# Designing a minibinder for Trichinella ribonuclease H1

Target sequence: MRISQFKDLRFAIIIRFMMSPFYAVRKGRNCGIFPTWEECKMQVNGYSGAEYKKFSTEQEAREFTNSVSQNERVHINNFAPCIPERKRLTTPAEQPTSTKNMRWSSSSEKNSFAVCYTDGACVNNGKLGARAGIGVYWGENDPRNISEPLKGLQTNNRAEIEACSRAIEQAKRDGITHLEIRTDSKYVLKCVTEWMPKWRKNNWIKPDGEMVKNLEDLMYLDKLANSISVKWTYVVAHNGTEGNEKADMLAKSGLQK

Starting binder: DDDDEEEEEEANQKFISILFNTKEYQLFQRLYNQFRMKLSEAQQQGQGDDDQEEEAEILQLMMTIILINFQPFLDDMMEKFFTAQKKKKKKKKQ

Here is the predicted structure of the unmutated complex.
Amino acid sequence: MRISQFKDLRFAIIIRFMMSPFYAVRKGRNCGIFPTWEECKMQVNGYSGAEYKKFSTEQEAREFTNSVSQNERVHINNFAPCIPERKRLTTPAEQPTSTKNMRWSSSSEKNSFAVCYTDGACVNNGKLGARAGIGVYWGENDPRNISEPLKGLQTNNRAEIEACSRAIEQAKRDGITHLEIRTDSKYVLKCVTEWMPKWRKNNWIKPDGEMVKNLEDLMYLDKLANSISVKWTYVVAHNGTEGNEKADMLAKSGLQK
Amino acid sequence: DDDDEEEEEEANQKFISILFNTKEYQLFQRLYNQFRMKLSEAQQQGQGDDDQEEEAEILQLMMTIILINFQPFLDDMMEKFFTAQKKKKKKKKQ
Repeated sequence: MRISQFKDLRFAIIIRFMMSPFYAVRKGRNCGIFPTWEECKMQVNGYSGAEYKKFSTEQEAREFTNSVSQNERVHINNFAPCIPERKRLTTPAEQPTSTKNMRWSSSSEKNSFAVCYTDGACVNNGKLGARAGIGVYWGENDPRNISEPLKGLQTNNRAEIEACSRAIEQAKRDGITHLEIRTDSKYVLKCVTEWMPKWRKNNWIKPDGEMVKNLEDLMYLDKLANSISVKWTYVVAHNGTEGNEKADMLAKSGLQK
Repeated sequence: DDDDEEEEEEANQKFISILFNTKEYQLFQRLYNQFRMKLSEAQQQGQGDDDQEEEAEILQLMMTIILINFQPFLDDMMEKFFTAQKKKKKKKKQ
């Protein structure tokens, strides 16, 4: 099989290589930021009370490592000794403050989800001269509503993905932690509910060895969707659902801009 | 048809596991991420500083060189592995 026939697998491996996470150890044998899981594992595997977390950016990893977890300020001039105890960590625990995480999770789960509708539109999809637009509808006359042309390759599926990514970006800026995205895109819904969990386990490679289409867009959407609690809801297109019709109009208006 | 897709997925996952356990992959990944970490540090501390801007350019060049050298290594491993998989699949069908 020629290298060009494995283009999708090759591309996925290169993207994973370039975008591998950083590992922050706040409490372990040696504290700091480590470029690989193997180095982080040496600091936390078998260490009682280890605190570590992976991050996509070095700055987030640094902020975690520098945050006060517990007794780091007990002796101002003391280094924070990592007290070794025998402990097996088979999976990383995301618990900088486990009691606070539990309380925070309970508080978050009591709140209702903010709701928005997303849609993509594309004329001449798959043809020369294709034009696409994105629509995000939060409510009548909401200043967060989006109606814009799609940038980059002009396809309907890219528009659907981008609309969702923009909605999550807006939610994050507004401090929304629980977002329901309502979309008529079966493609996006299959990606986020069925295919992306498998692709993450398979390093973003389809079962047939082909590259996941729209890989860059989907990896970005996945990163965003994991940064807050996102609920995905299917709405039937052209079924009188006012919010979906408004998002459709915004997307169609956007592609003309 | 579904069995073929499942077999191909297993082969891809096996290749990835083999790749990640090579000394060469681990060295490429370590170096690339070490320069990524240094670049992030330089960009935070030295915005507008000539020495920090020069350091950032050098770090970006190093990351590019690592990526350029990683690709032929990956391509060679992929060719060898999937050629062997074709031979194994041919024997299985006989």

Every structure and binding outcome here is a computational prediction, not a measurement.

## Trial 1

Q: Is F20E/N33Q expected to raise or lower affinity relative to the starting binder?

A: It is expected to raise it, and becomes the incumbent. In binder helix 1, Phe20 rests against target Arg16, whereas Glu20 forms a salt bridge with it. In helix 2, Asn33 hydrogen-bonds to target Ser20 and the Pro35 backbone; the longer Gln33 reaches the backbones of Ser20, Pro21 and Pro35. Either change may help, and the binder also shifts position.

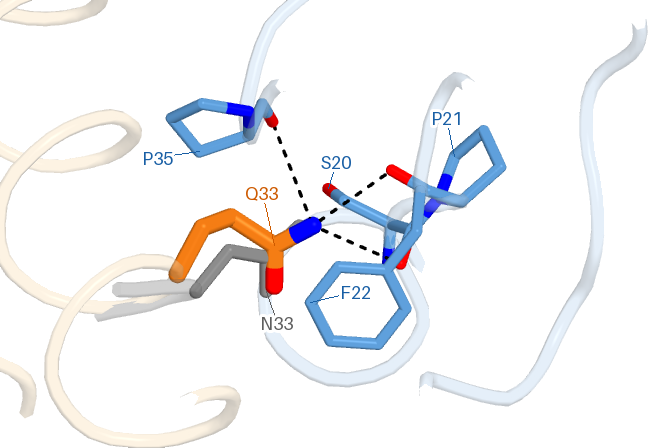
N33Q near target Ser20, Pro21 and Pro35, with the old side chain gray, the new one orange and target residues blue. These views use one predicted model apiece and draw its polar contacts as dashes; the description keeps to bonds found in a majority of the models.

## Trial 2

Q: How does E20D/L67M bind compared with the incumbent?

A: About equally in the prediction, so the incumbent stays. Asp20 preserves the salt bridge to target Arg16. In helix 3, Met67 lies against target Phe17 and Met18, as leucine does. Both changes conserve the chemistry, which probably explains the tie.

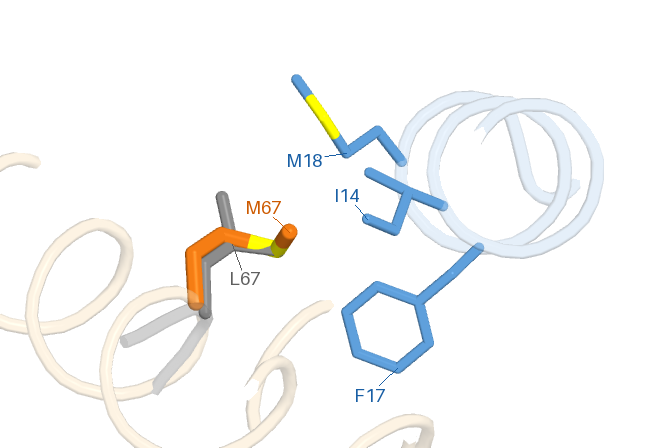
L67M beside target Phe17 and Met18.

## Trial 3

Q: Is R36I/M62I a better binder than the incumbent?

A: No, it is predicted to be poorer and is dropped. Binder Arg36, in helix 2, lies against target Phe22 and hydrogen-bonds to the backbones of Met18, Ser20 and Ser56. Isoleucine cannot make those bonds and only grazes Phe22. Binder position 62 has no lasting contact either way, making Arg36's loss the likelier cause.

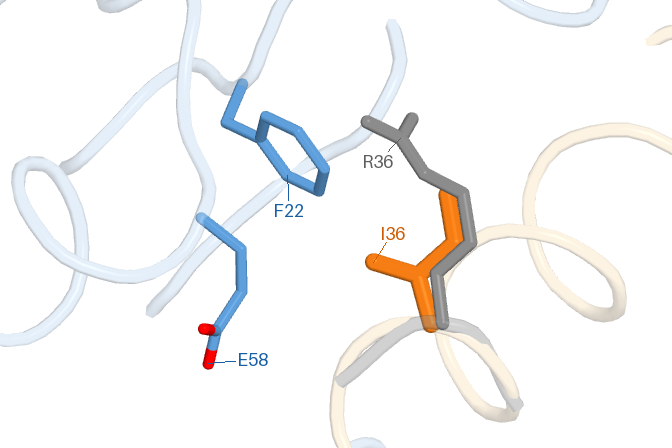
R36I near target Phe22 and Glu58.

## Trial 4

Q: Should M37R/E54I enhance or reduce affinity?

A: It is expected to reduce it and is set aside. Binder Met37, in helix 2, covers a hydrophobic patch of target Phe22, Ile33 and Pro35. Arg37 leaves that patch and brings positive charge near target Arg62, both plausibly costly. Neither residue at binder position 54 steadily touches the target.

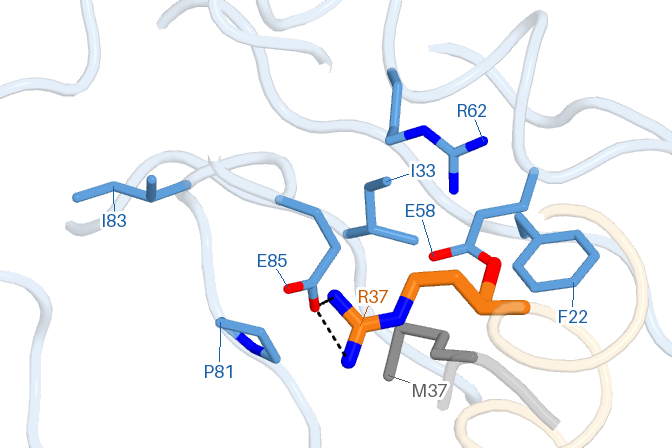
M37R near target Phe22, Ile33, Glu58 and Arg62.

## Trial 5

Q: How does Q26K/Q44R compare with the incumbent?

A: It is modelled to bind more tightly and takes over. Both changes are in helix 2. Gln26 hardly reaches target Glu38, but Lys26 forms a salt bridge with it. Arg44 keeps glutamine's hydrogen bond to target Gln59 and adds a bridge to Glu58. The new charge pairs apparently outweigh Arg44's closeness to the positive target Arg62.

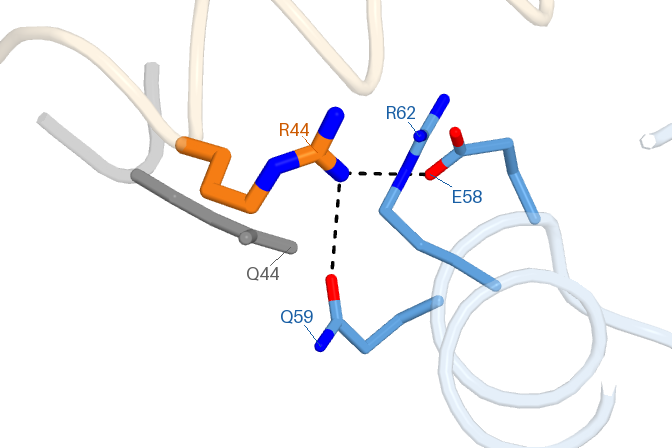
Q44R among target Glu58, Gln59 and Arg62.

## Trial 6

Q: Does S40A/Q43H/M63I make a better binder?

A: Yes, by prediction, and it becomes the incumbent. Ala40 gives up serine's hydrogen bond to target Glu58 but still touches it. Two previously unengaged binder positions now meet a target loop: His43 contacts Pro207 and Asp208, and Ile63 contacts Ile205. The wider footprint may explain the gain, though the binder also repositions.

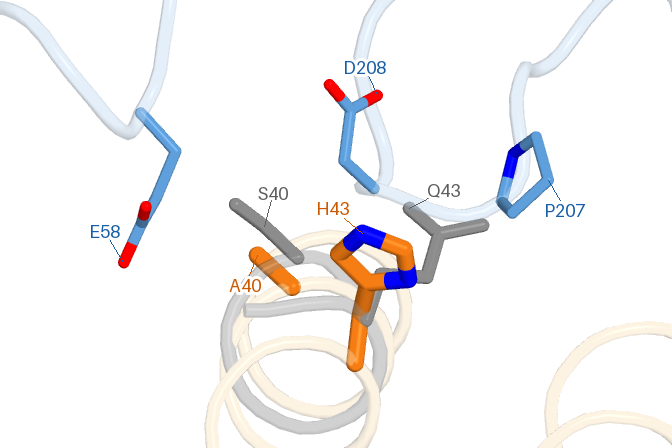
S40A and Q43H near target Glu58, Pro207 and Asp208.

## Trial 7

Q: Is L39I/E41L expected to strengthen or weaken binding?

A: It is expected to strengthen it and is carried forward. In helix 2, Ile39 touches target Gly209 just as leucine does. Leu41 replaces an unengaged glutamate and merely brushes target Asn78. These contacts explain little, although binder Gln60 gains hydrogen bonds to target Asn203.

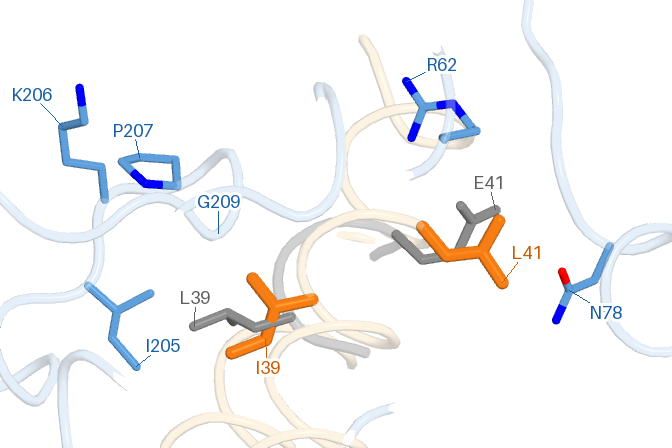
L39I and E41L near target Gly209 and Asn78.

## Trial 8

Q: How does E5G/M37Y/L74F bind relative to the incumbent?

A: Far more weakly in the prediction, with no reliable placement, so it is discarded. Binder Met37 fits against target Phe22, Ile33 and Pro35, and Leu74, in helix 3, against target Ile13 and Ile14. Aromatic rings may crowd either site. Binder Glu5 has no steady contact, but glycine could loosen helix 1.

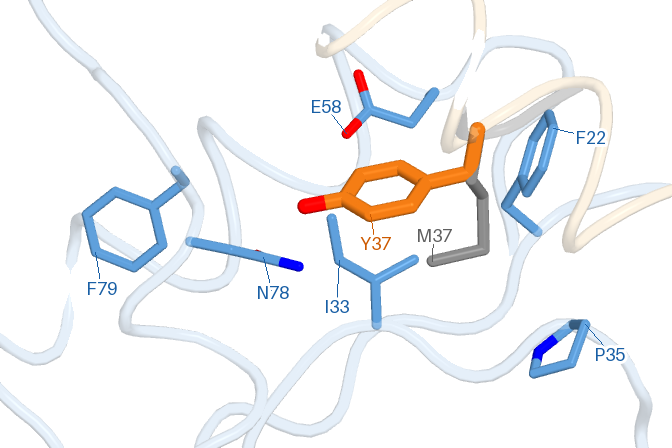
M37Y near target Phe22, Ile33 and Pro35, overlaid on the incumbent's pose.

## Trial 9

Q: Is I16T/R30S/Y32F the better binder?

A: Yes, it is predicted to be, and it replaces the incumbent. Phe32 loses tyrosine's hydrogen bond to the target Met18 backbone, but keeps Phe17 and Met18 and adds Ile205, hydrophobic partners that suit a plain ring. Thr16 retains target Ile3 while releasing Ile13 and Arg16. Ser30 only skims target Glu39, which arginine lies against. The added packing may help, but no change is tested alone.

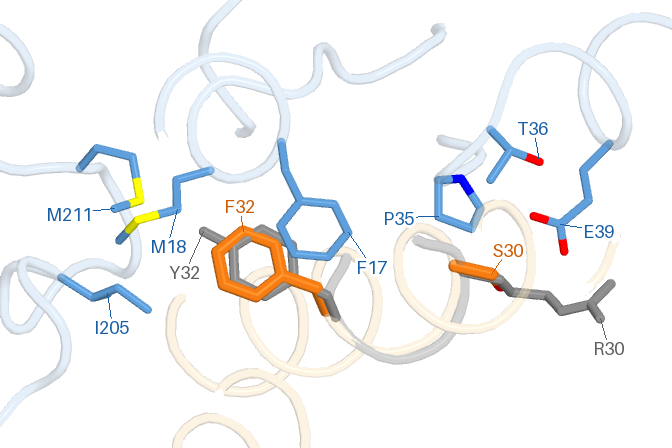
Y32F and R30S near target Phe17, Met18, Ile205 and Glu39.

## Trial 10

Q: Should R36E/A40E/L67V raise or lower affinity?

A: It is expected to lower it sharply, yields no dependable complex and is dropped. The incumbent's Arg36 contacts target Phe22, Ile205 and Met211 and bonds to the Gly209 backbone. Its Ala40 sits near target Glu58 and Asp208, so glutamates in this region may be repelled. Valine may also fall short of Leu67's target partners, now Phe17 and Asn203.

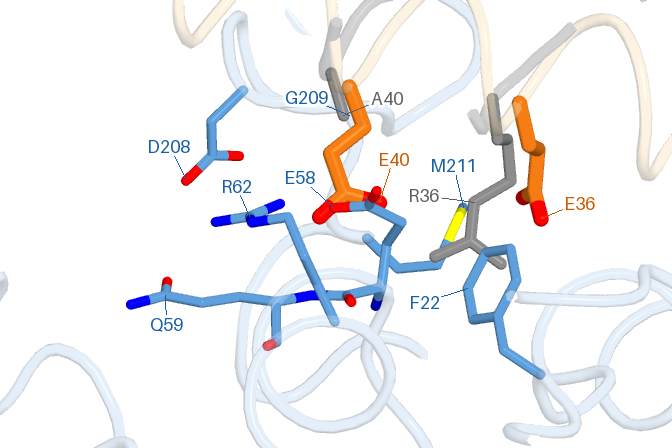
R36E and A40E near target Phe22, Glu58 and Asp208, overlaid on the incumbent's pose.

## Trial 11

Q: How does L19H/Q33N compare with the incumbent?

A: Its predicted binding is much weaker, with no trustworthy pose, and it is not kept. Polar histidine may suit target Ile13 less well than binder Leu19 does. Asn33 could miss Gln33's backbone bonds to target Ser20 and Pro21. However, the starting binder docks with Asn33, which casts some suspicion on His19.

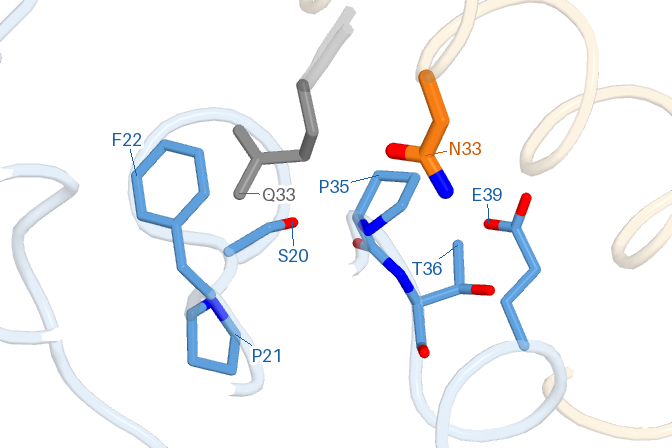
Q33N near target Ser20, Pro21 and Pro35, overlaid on the incumbent's pose.

## Trial 12

Q: Does E20K/F70L improve on the incumbent?

A: No, it is predicted to be far poorer, has no credible placement and is discarded. Lys20 would face target Arg16 with a like charge where glutamate forms a salt bridge. In helix 3, Leu70 removes an aromatic ring that meets target Phe17. Either could account for the decline.

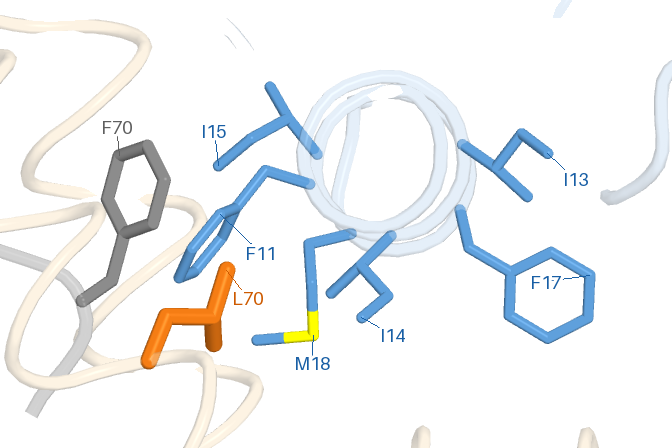
F70L near target Ile13, Ile14 and Phe17.

## Trial 13

Q: Is K26N/L67T/L74D expected to enhance or reduce affinity?

A: A large reduction is expected, with no well-defined complex, so the incumbent stands. Neutral Asn26 cannot keep lysine's salt bridge to target Glu38. Thr67 offers target Phe17 less hydrophobic surface than leucine, and Asp74 would put a charge against target Ile13 and Ile14. All three are plausible liabilities.

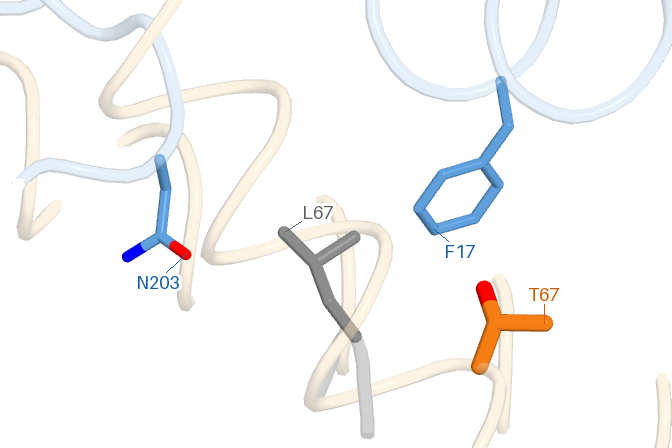
L67T near target Phe17 and Asn203, overlaid on the incumbent's pose.

## Trial 14

Q: How does Q33T/D75Y/M78D bind beside the incumbent?

A: Far more weakly in the model, which cannot place it with confidence, so it is dropped. Thr33 is probably too short for glutamine's backbone bonds. In helix 3, Tyr75 forfeits aspartate's salt bridge to target Arg10, while Asp78 replaces a methionine lying against target Leu9 and Arg10. Their separate effects are unknown.

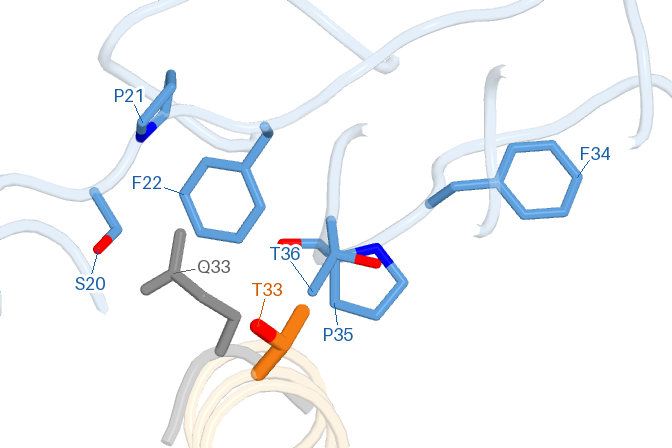
Q33T near target Ser20, Pro21 and Pro35, overlaid on the incumbent's pose.

## Trial 15

Q: Is Y25H/K26F a better binder than the incumbent?

A: No, it is predicted to be much poorer and is not kept. In helix 2, His25 scarcely reaches target Phe17, which tyrosine packs against. Phe26 trades lysine's bridge to target Glu38 for contacts with target Met219, Tyr220 and Lys223, and the binder shifts. The new contacts apparently fail to compensate.

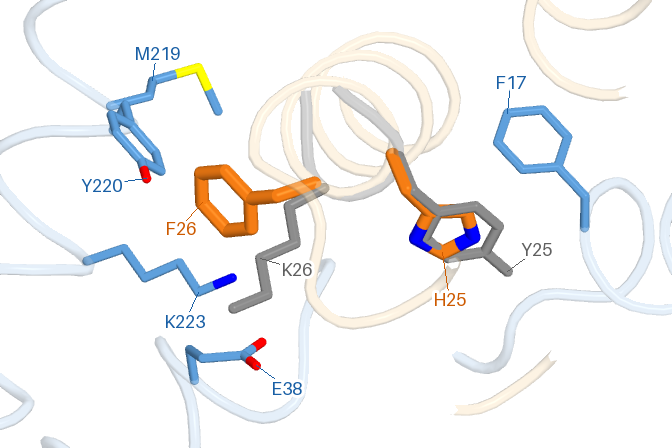
K26F and Y25H near target Phe17, Glu38, Met219, Tyr220 and Lys223.

## The best design

The best design comes from trial 9 and also carries the changes of trials 1, 5, 6 and 7. It is predicted to bind far better than the starting binder, with a confidently modelled interface.

Final sequence: DDDDEEEEEEANQKFTSILENTKEYKLFQSLFQQFRMKIALAHRQGQGDDDQEEEAEILQLMITIILINFQPFLDDMMEKFFTAQKKKKKKKKQ

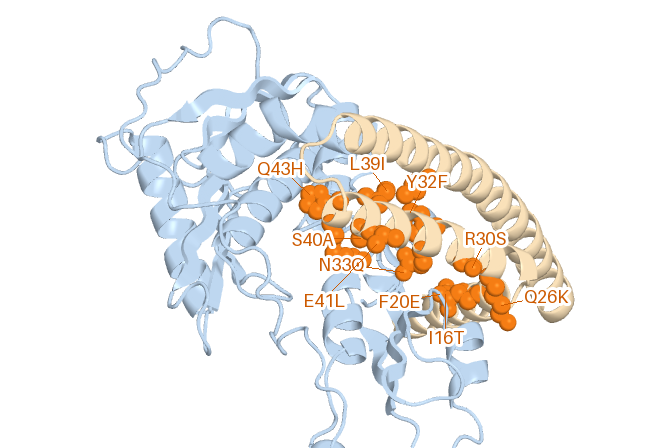
The final complex, with the target pale blue, the binder pale orange and side chains that differ from the start as orange spheres.

## What this target wants

The predictions favor hydrophobic cover for target Ile13, Ile14, Phe17 and Met18. The binder supplies this through aromatic Phe15, Tyr25, Phe28, Phe32 and Phe70, with Leu19, Leu74 and leucine or methionine at 67. Binder Met37 covers target Phe22, Ile33 and Pro35, and Met78 covers target Leu9.

Around these patches, they favor matched charges: an acid at binder position 20 for target Arg16, Asp75 for target Arg10, Lys26 for target Glu38, and Arg44 for target Glu58. Long polar side chains, binder Gln33 and Arg36, reach target backbone atoms, while His43, Gln60 and Ile63 extend the interface across target Asn202 to Asp208.

The predictions discourage losing Arg36 or Met37, breaking the salt bridges, adding acids near target Glu58 and Asp208, and putting polar or ill-fitting residues on the hydrophobic patches. Because every trial combines changes, the role of any one position remains an inference.